Biochemist: The target is inosine/xanthosine triphosphatase from Candidatus Pacearchaeota archaeon, and the binder is a 69-residue minibinder.

Target sequence: MRIILASKNPVKIKALQEVMPAYEFLKDTEIISCEANSGVSDQPKSLEETISGAINRARKAYNKQYAYSFGIESGLIEVPYTPLMDICFCVVYDGKEQSIGSSVAFEVPVLVSSIVIEKNMNLTQACYEAKLTSSKTIGSAEGIIGLLTKGRVTRKDYTKQAIQMALIPWENAQLYF

Starting binder sequence: SVVRWKNFYYTASDGDHYEVFIGFDPDEPKDAAELYLLNEDTGGLIKPDDLSDADAAIVRARSREALDQ

Predicted complex (target, then binder):
């Protein structure tokens, strides 16, 4: 069986590789990757924009040779009474039905989110600009979440959560579809 | 275009542990494959050119061997 992930990012690929063995219906599955246009900015800045990016990736990558298409998008969201938060969404699409799951969300330091908004940078670039990391390339995959949690929760970890939450309807199809 | 994946582990001369991801299309030349290194210790993502020249050469050679299998 083949599934498609609308990303060539190894963090997302590894997250999906680590999640799949726990799911019988995904056993003996090969992950195929492609680039798919999210239709949104490189750094989504709202709930709607972030979810739309994940949906667009999953749907654009889908064709009938794949059992499922996965679209994964992280972005900033507005939450009442807090600074902007970062969250990851996963969309799973089989050509007929669609599901959405998310990671945990966490507050982004105002120093960093201000740079994202004012200088139109992504989170990795903003962290480098704010001098929270010494490397432009190392920060891109671990994400600010790994930096701020001192490695306790990495970008891979929260991506796995989003995938696991998106898979809930597919093991419970009679309740959701 | 779509790609398939092969992976192997590599310890670089700086002591860091990487998982090397080979993104390839079976219908394209093997030297068109895309290589990424995921640092297992930090979660950071790099490319071969971010390593020393010696490490990068080893990673590229092992990637070609992996694609030959």
């Amino acid at each position: 069986m083949r599934i498609i992930l609308a990303s060539k990012n190894p963090v997302k690929i590894k997250a999906l590789q680590e999640v799949m063995p726990a799911y019988e219906f995904l056993k003996d599955t090969e992950i195929i990757s492609c680039e798919a246009n999210s239709g949104v900015s490189d750094q989504p800045k709202s709930l709607e924009e972030t979810i739309s990016g994940a949906i667009n990736r999953a749907r654009k990558a889908y064709n009938k040779q794949y059992a499922y298409s996965f679209g994964i998008e992280s972005g900033l969201i507005e939450v009442p009474y807090t600074p902007l938060m970062d969250i990851c969404f996963c969309v799973v699409y089989d050509g007929k039905e669609q599901s959405i799951g998310s990671s945990v969300a966490f507050e982004v330091p105002v120093l960093v989110s201000s740079i994202v908004i004012e200088k139109n940078m992504n989170l990795t670039q903003a962290c480098y600009e704010a001098k929270l990391t010494s490397s432009k390339t190392i920060g891109s995959a671990e994400g600010i979440i790994g930096l701020l949690t001192k490695g306790r929760v990495t970008r891979k970890d929260y991506t796995k959560q989003a995938i696991q939450m998106a898979l809930i309807p597919w093991e419970n199809a009679q309740l959701y579809f | 275009s779509v790609v398939r994946w092969k992976n192997f582990y590599y310890t670089a001369s700086d002591g860091d542990h990487y998982e090397v991801f080979i993104g390839f299309d079976p219908d394209e030349p093997k030297d068109a494959a895309e290589l990424y290194l995921l640092n297992e210790d930090t979660g950071g993502l790099i490319k071969p050119d971010d390593l020393s020249d010696a490490d990068a050469a080893i990673v590229r050679a092992r990637s070609r061997e992996a694609l030959d299998q």

Every structure and every binding effect we discuss is a computed prediction, not a measurement. Take the binder's Glu34 to Arg, on strand 3. How does that swap fare?

Structural biologist: It ranks far lower, so the starting sequence remains the working design. Glu34 forms a salt bridge with the target's Lys8. Arg34 puts a positive charge where a negative one met Lys8, and repulsion is a likely reason for the fall. The model no longer places the binder reliably, so no new contacts can be read.

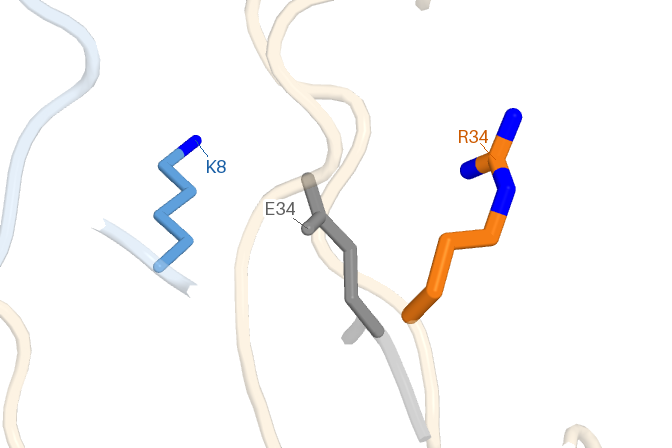
Glu34 to Arg, laid onto the earlier design's pose near the target's Lys8, with the old side chain gray, the new one orange and the target's residue blue. Here and below, any dashes link polar atoms that lie close in one sampled model; the text goes by what most predictions agree on, which may be fewer bonds.

Biochemist: On strand 2, the binder's Phe21 sits against the target's Pro10, Ile13 and Lys14. What about Phe21 to Arg?

Structural biologist: Predicted binding is greatly reduced, and the swap is dropped. Phe21 offers a nonpolar aromatic face to Pro10, Ile13 and the chain of Lys14. A charged side chain is probably a poor replacement for that face. Here too the predicted pose is unreliable.

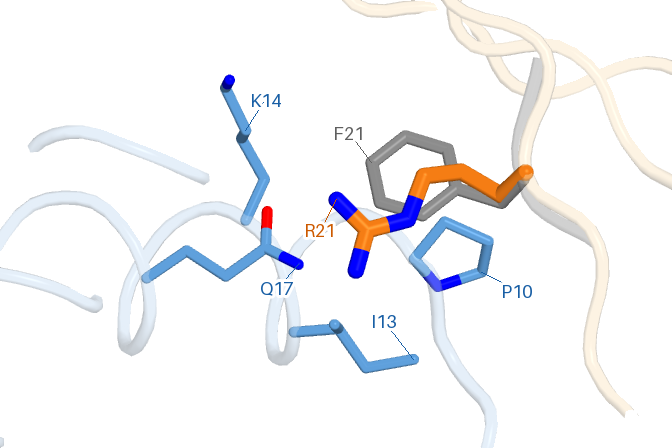
Phe21 to Arg, laid onto the earlier design's pose, with the target's Pro10, Ile13, Lys14 and Gln17.

Biochemist: Now two swaps together: Arg4 to Tyr on strand 1 and Glu19 to Tyr on strand 2.

Structural biologist: Predicted affinity falls sharply, and neither swap is kept. In the working design, Arg4 pairs with the target's Glu30 and lies against Ile32, although it is also near the like-charged Arg2. Glu19 pairs with Lys14. Tyr has no charge to replace either salt bridge, which may explain the loss. The pair can't tell us which swap matters more, and the new pose is not dependable.

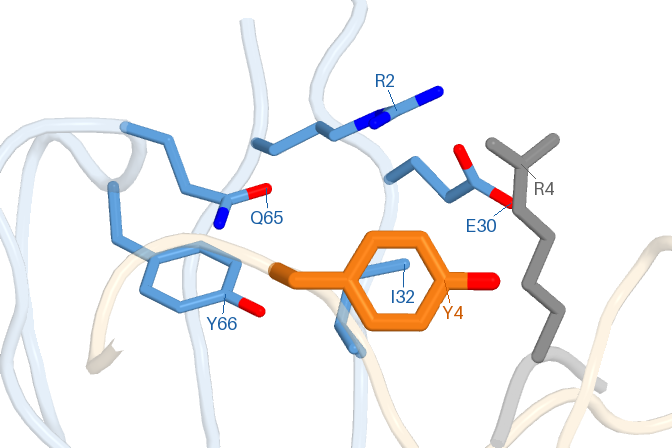
Arg4 to Tyr, laid onto the earlier design's pose, with the target's Arg2, Glu30, Ile32, Gln65 and Tyr66.

Biochemist: Tyr36, on strand 3, rests on the target's Pro10. What does Tyr36 to Trp do?

Structural biologist: It ranks about level with the working design, so it isn't carried forward. Trp36 still rests on Pro10, plausibly because one aromatic ring can stand in for another there. Elsewhere, Arg4 loses its packing against Glu30 and Phe21 loses its contact with Ile13, with no clear change in rank.

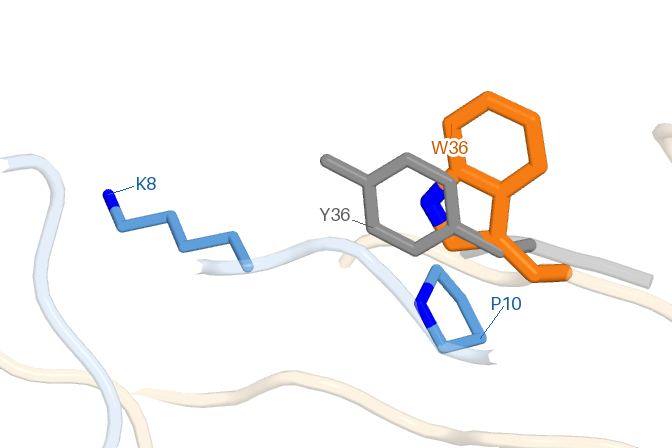
Tyr36 to Trp, with the target's Lys8 and Pro10.

Biochemist: And Tyr36 to Trp combined with Ala66 to Leu, which lies on the binder's helix?

Structural biologist: This design ranks higher and becomes the working design, so Trp36 and Leu66 are both carried forward. Trp36 again covers Pro10. Neither Ala66 nor Leu66 has a steady contact with the target. Since Trp36 alone leaves the rank about level, Leu66 appears to matter, at least alongside Trp36. The interface contacts don't show how; the larger nonpolar side chain may help the binder's own packing.

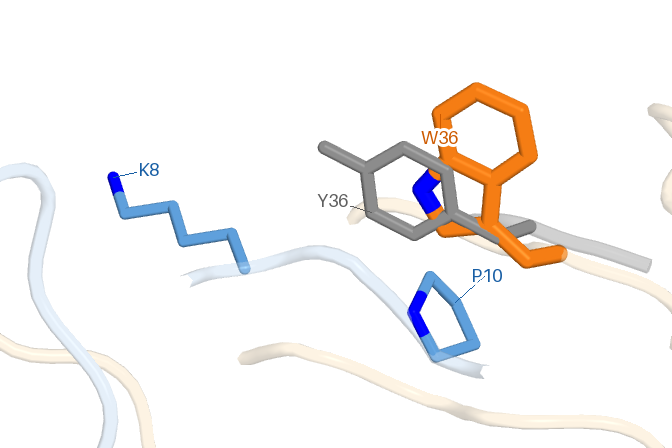
Tyr36 to Trp, from the design that also carries Ala66 to Leu, with the target's Lys8 and Pro10.

Biochemist: With those two in place, consider Arg4 to Glu together with Phe21 to Tyr.

Structural biologist: Predicted binding is far weaker, and the working design stands. Arg4 has been pairing with Glu30 and touching Ile32, while Phe21 covers Pro10, Ile13 and Lys14. Glu4 would set a negative charge against the negative Glu30, a likely source of trouble. Tyr21 could contribute too, and the two effects can't be separated. The model gives no trustworthy pose.

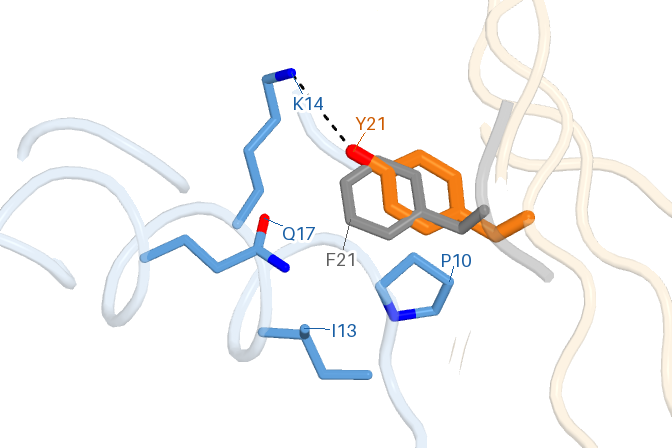
Phe21 to Tyr, with the target's Pro10, Ile13, Lys14 and Gln17.

Biochemist: Next, Val2 to Leu in the opening loop, with Asn7 to Leu on strand 1.

Structural biologist: The design ranks far lower, so Val2 and Asn7 both stay. Val2 packs against the target's Ile32, and Asn7 only grazes Gln17. Leu7 cannot offer the polar group that Asn7 presents near Gln17, which may be part of the problem. Leu2 may matter as well; the pair leaves that open, and its placement is too uncertain to help.

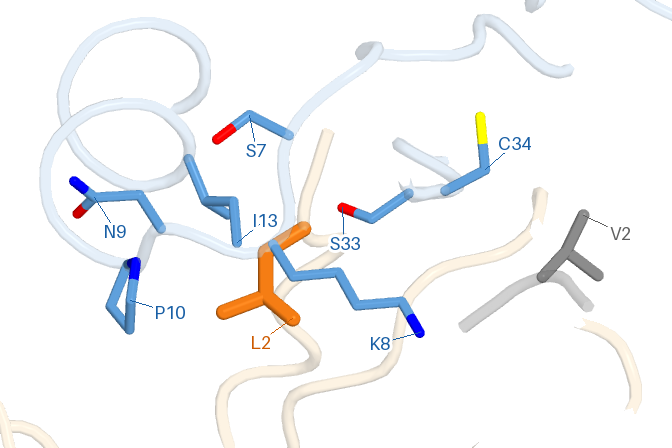
Val2 to Leu, laid onto the earlier design's pose, with the target's Ser7, Lys8, Asn9, Pro10, Ile13, Ser33 and Cys34.

Biochemist: What happens with Ser1 to Thr and Arg4 to Lys?

Structural biologist: Predicted affinity decreases, and both are set aside. Yet the contacts look much the same. Thr1 makes the same slight contacts with Lys8, Ser33 and Cys34 as Ser1. Lys4 keeps the salt bridge with Glu30 and the packing on Ile32. The contacts don't explain the drop, and it can't be assigned to either swap.

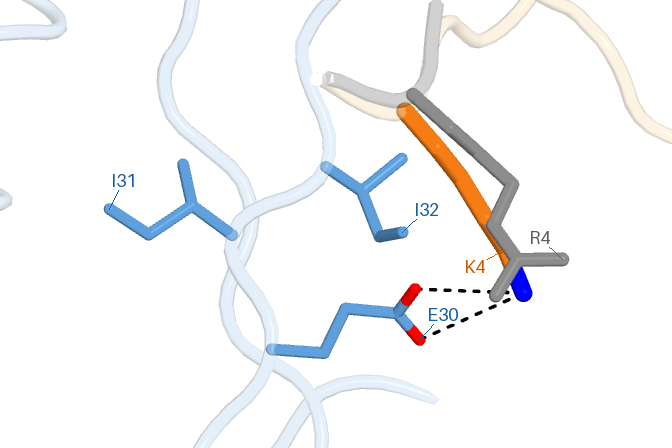
Arg4 to Lys, with the target's Glu30, Ile31 and Ile32.

Biochemist: Val3, on strand 1, touches the target's Lys8 and Ser33, and its backbone hydrogen-bonds to the backbone of Ser33. Does Val3 to Trp change anything?

Structural biologist: Predicted binding is essentially unchanged, so Val3 stays. Trp3 keeps the backbone hydrogen bond and the contact with Lys8 but loses the side-chain packing on Ser33, while Arg4 gains packing on Glu30. Both Val and Trp are largely nonpolar, which may be why the site tolerates the exchange.

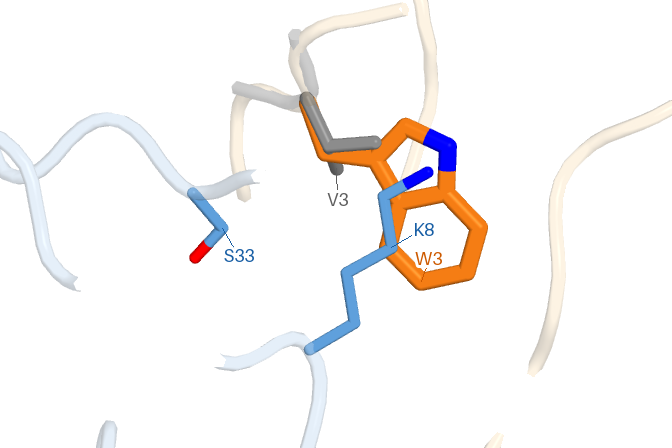
Val3 to Trp, with the target's Lys8 and Ser33.

Biochemist: Gly43, on strand 4, lies beside the target's Ala141 and Glu142. How about Gly43 to Lys?

Structural biologist: It ranks far lower and goes no further. Gly43 makes only light contact there, with no side chain to accommodate. Lys43 adds a long one, and crowding is a reasonable suspicion. Any attraction between Lys43 and Glu142 doesn't rescue the design, whose pose is no longer reliable.

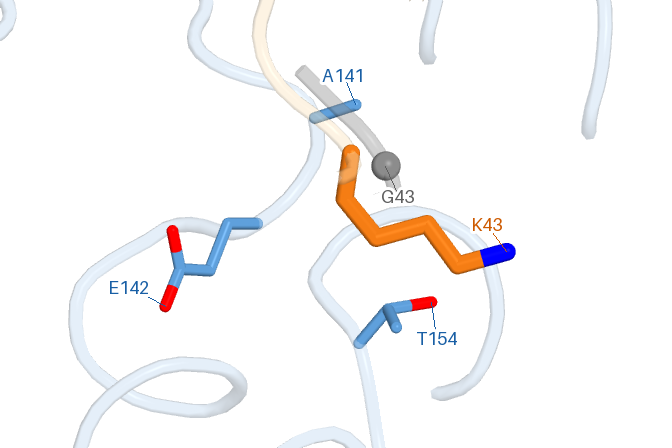
Gly43 to Lys, with the target's Ala141, Glu142 and Thr154.

Biochemist: Back at position 3, what does Val3 to Gln do?

Structural biologist: Predicted binding is reduced, and Val3 remains. Gln3 holds on to Lys8 and the backbone hydrogen bond with Ser33 but loses the packing on Ser33. Trp3 loses that packing too without dropping in rank, so the lost contact alone is a weak explanation. The polar character of Gln is a likelier one.

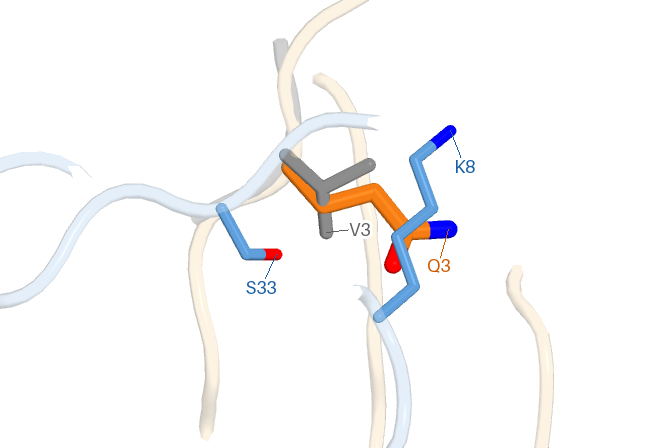
Val3 to Gln, with the target's Lys8 and Ser33.

Biochemist: Asn7 only brushes the target's Gln17. Try Asn7 to Gln on its own.

Structural biologist: Predicted affinity rises, and Gln7 joins Trp36 and Leu66 in the working design. Gln7 now hydrogen-bonds to Gln17. It keeps the amide group of Asn on a longer side chain, and that extra reach probably makes the bond possible.

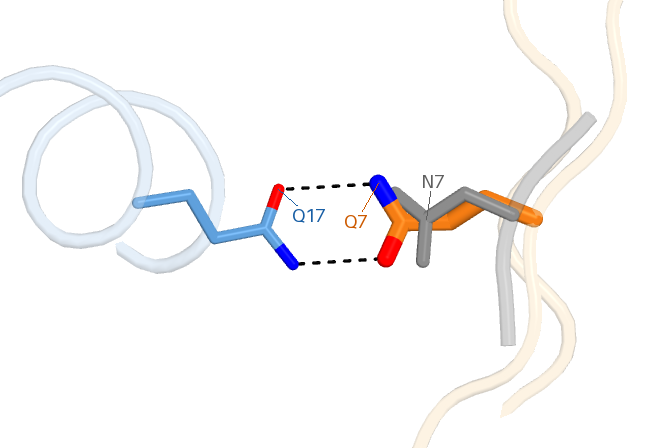
Asn7 to Gln, with the target's Gln17.

Biochemist: In this new working design, Phe21 covers Pro10 and Lys14. What about Phe21 to Val?

Structural biologist: The design falls far down the ranking, so Phe21 stays. Val21 still packs against Lys14 but loses Pro10. Val is nonpolar but smaller and has no ring, so it probably covers too little of this surface.

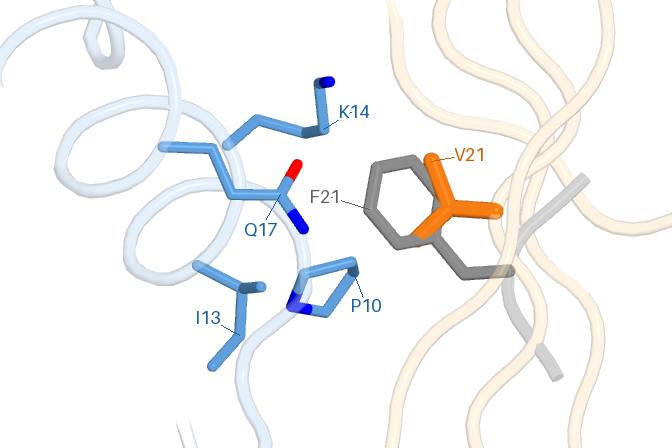
Phe21 to Val, with the target's Pro10, Ile13, Lys14 and Gln17.

Biochemist: Then Val2 to Phe with Phe21 to Tyr?

Structural biologist: Predicted binding drops steeply, and neither swap is adopted. Phe2 actually gains contacts: beyond Ile32, it reaches the target's Ile4, Cys34 and Tyr66. Tyr21 keeps Pro10 and Lys14. The contact lists therefore don't account for the loss, and the two swaps can't be told apart. More contacts do not guarantee a better rank.

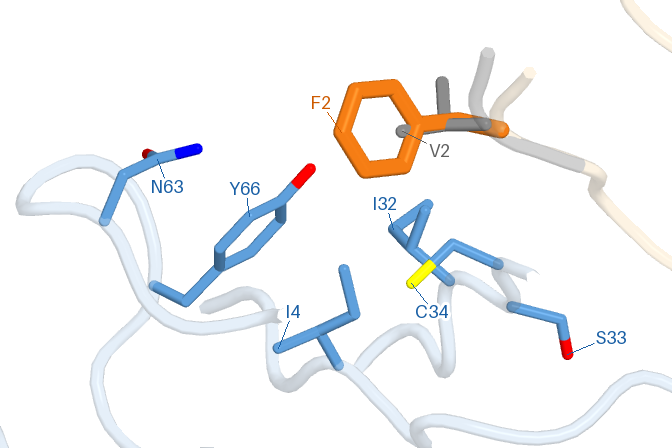
Val2 to Phe, with the target's Ile4, Ile32, Ser33, Cys34, Asn63 and Tyr66.

Biochemist: Tyr9 on strand 1 and Glu19 on strand 2 both approach the target's Lys14. What if they become Ser9 and Gln19?

Structural biologist: That design ranks lower, and Tyr9 and Glu19 are retained. Gln19 has no charge, so the salt bridge with Lys14 disappears and only a faint contact is left. Ser9 loses the slight touch that Tyr9 had. The missing charge pair is a plausible cause, though Ser9 may share the blame.

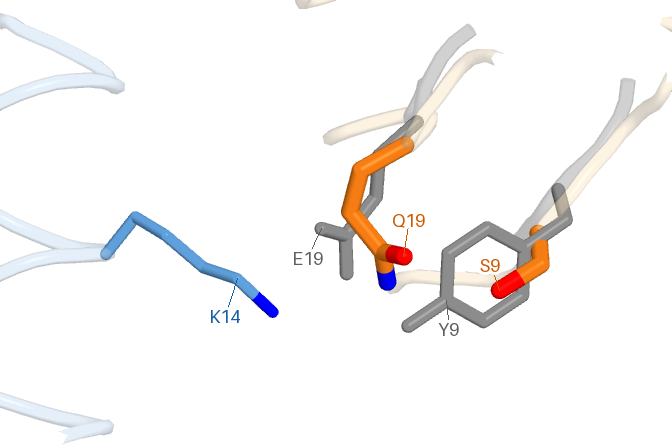
Glu19 to Gln and Tyr9 to Ser, with the target's Lys14.

Biochemist: Phe21 to Asp puts a negative charge near Lys14. Does that help?

Structural biologist: No, predicted affinity falls by a large margin, and Phe21 is kept. The possible attraction to Lys14 doesn't make up for the change. Asp21 is small and charged, so it probably cannot replace the nonpolar cover over Pro10. The model loses a dependable pose.

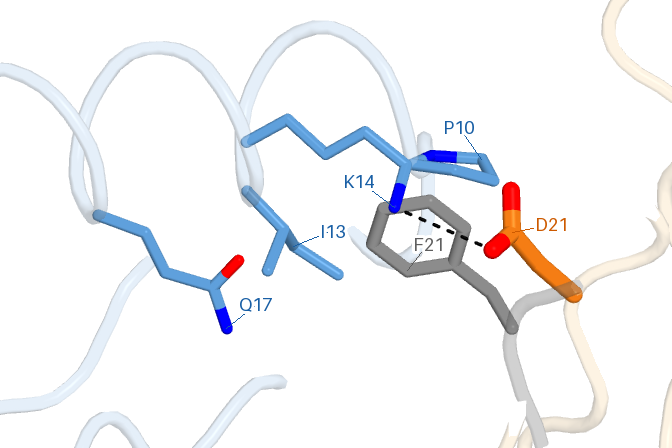
Phe21 to Asp, with the target's Pro10, Ile13, Lys14 and Gln17.

Biochemist: Trp5, on strand 1, packs against Lys8, Ile13 and Ser33 and hydrogen-bonds to Ser33. Pair Trp5 to Lys with Phe21 to Gln.

Structural biologist: The pair ranks far lower, leaving the working design as it is. Both swaps exchange an aromatic side chain for a polar one, and losing that nonpolar surface is a likely reason. Other Phe21 swaps fare badly without any change at Trp5, so this design says little about Trp5 by itself. Its pose is also unreliable.

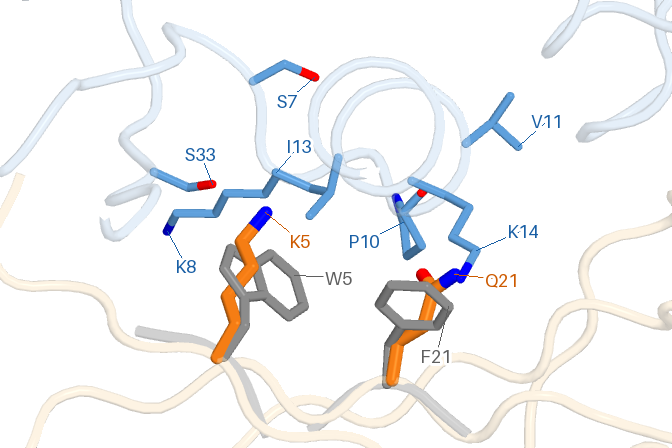
Trp5 to Lys and Phe21 to Gln, laid onto the earlier design's pose, with the target's Ser7, Lys8, Pro10, Val11, Ile13, Lys14 and Ser33.

Biochemist: And Ser1 to Trp with Arg4 to Tyr?

Structural biologist: Predicted binding is reduced, and both swaps are left out. Trp1 has only the same slight contacts as Ser1. Tyr4 hydrogen-bonds to the target's Arg2 and packs on Glu30 and Ile32, but it gives up the salt bridge with Glu30. Losing that charge pair may outweigh the gains, although Trp1 could also contribute.

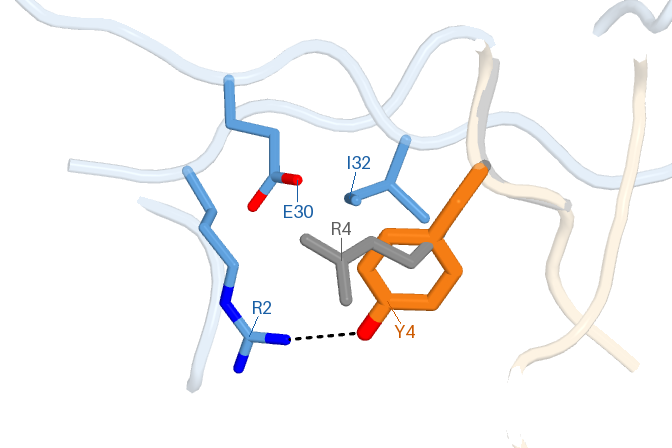
Arg4 to Tyr, with the target's Arg2, Glu30 and Ile32.

Biochemist: Which design comes out on top overall?

Structural biologist: The one carrying Tyr36 to Trp, Ala66 to Leu and Asn7 to Gln. It ranks far higher than the starting design, and its predicted interface is confident.

Best design sequence: SVVRWKQFYYTASDGDHYEVFIGFDPDEPKDAAELWLLNEDTGGLIKPDDLSDADAAIVRARSRELLDQ

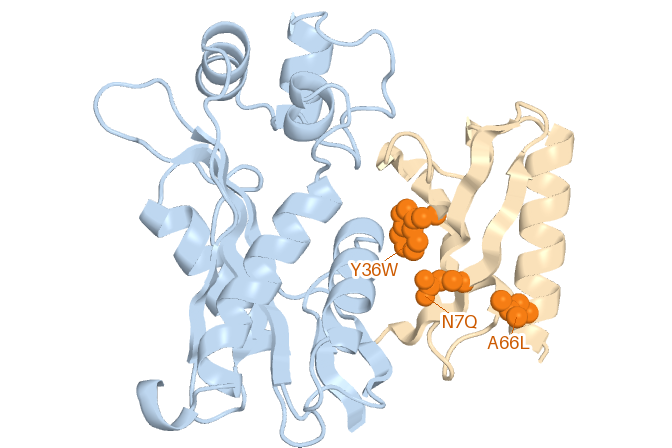
The whole final complex, with the target pale blue, the binder pale orange, and the side chains that differ from the start shown as orange spheres.

Biochemist: So what does this target want from a binder?

Structural biologist: The predictions favor a nonpolar aromatic core framed by matched charges. Phe21 is the clearest case: Arg, Val and Asp each fail badly alone, and Tyr and Gln fail in pairs. Keep Phe there, over Pro10 and Lys14. Position 36 accepts Tyr or Trp against Pro10. Trp5 also looks worth keeping, though it is tested only alongside a Phe21 swap.

Around that core, keep a negative side chain at 34 for Lys8, and preferably Glu at 19 for Lys14. Arg4 suits Glu30, but even Lys, which preserves the salt bridge, ranks lower when paired with Thr1, so charge may not be the whole story. At position 7, Gln reaches Gln17 where Asn falls short. Position 3 favors a nonpolar side chain, Val or Trp, over Gln.

Leave Gly43 small beside Ala141 and Glu142. Val2 is the cautious choice against Ile32, since Leu and Phe are tried only in pairs. Finally, look beyond the interface: Leu66 seems to help without touching the target. Above all, avoid polar or charged replacements at Phe21 and reversed charge facing Lys8.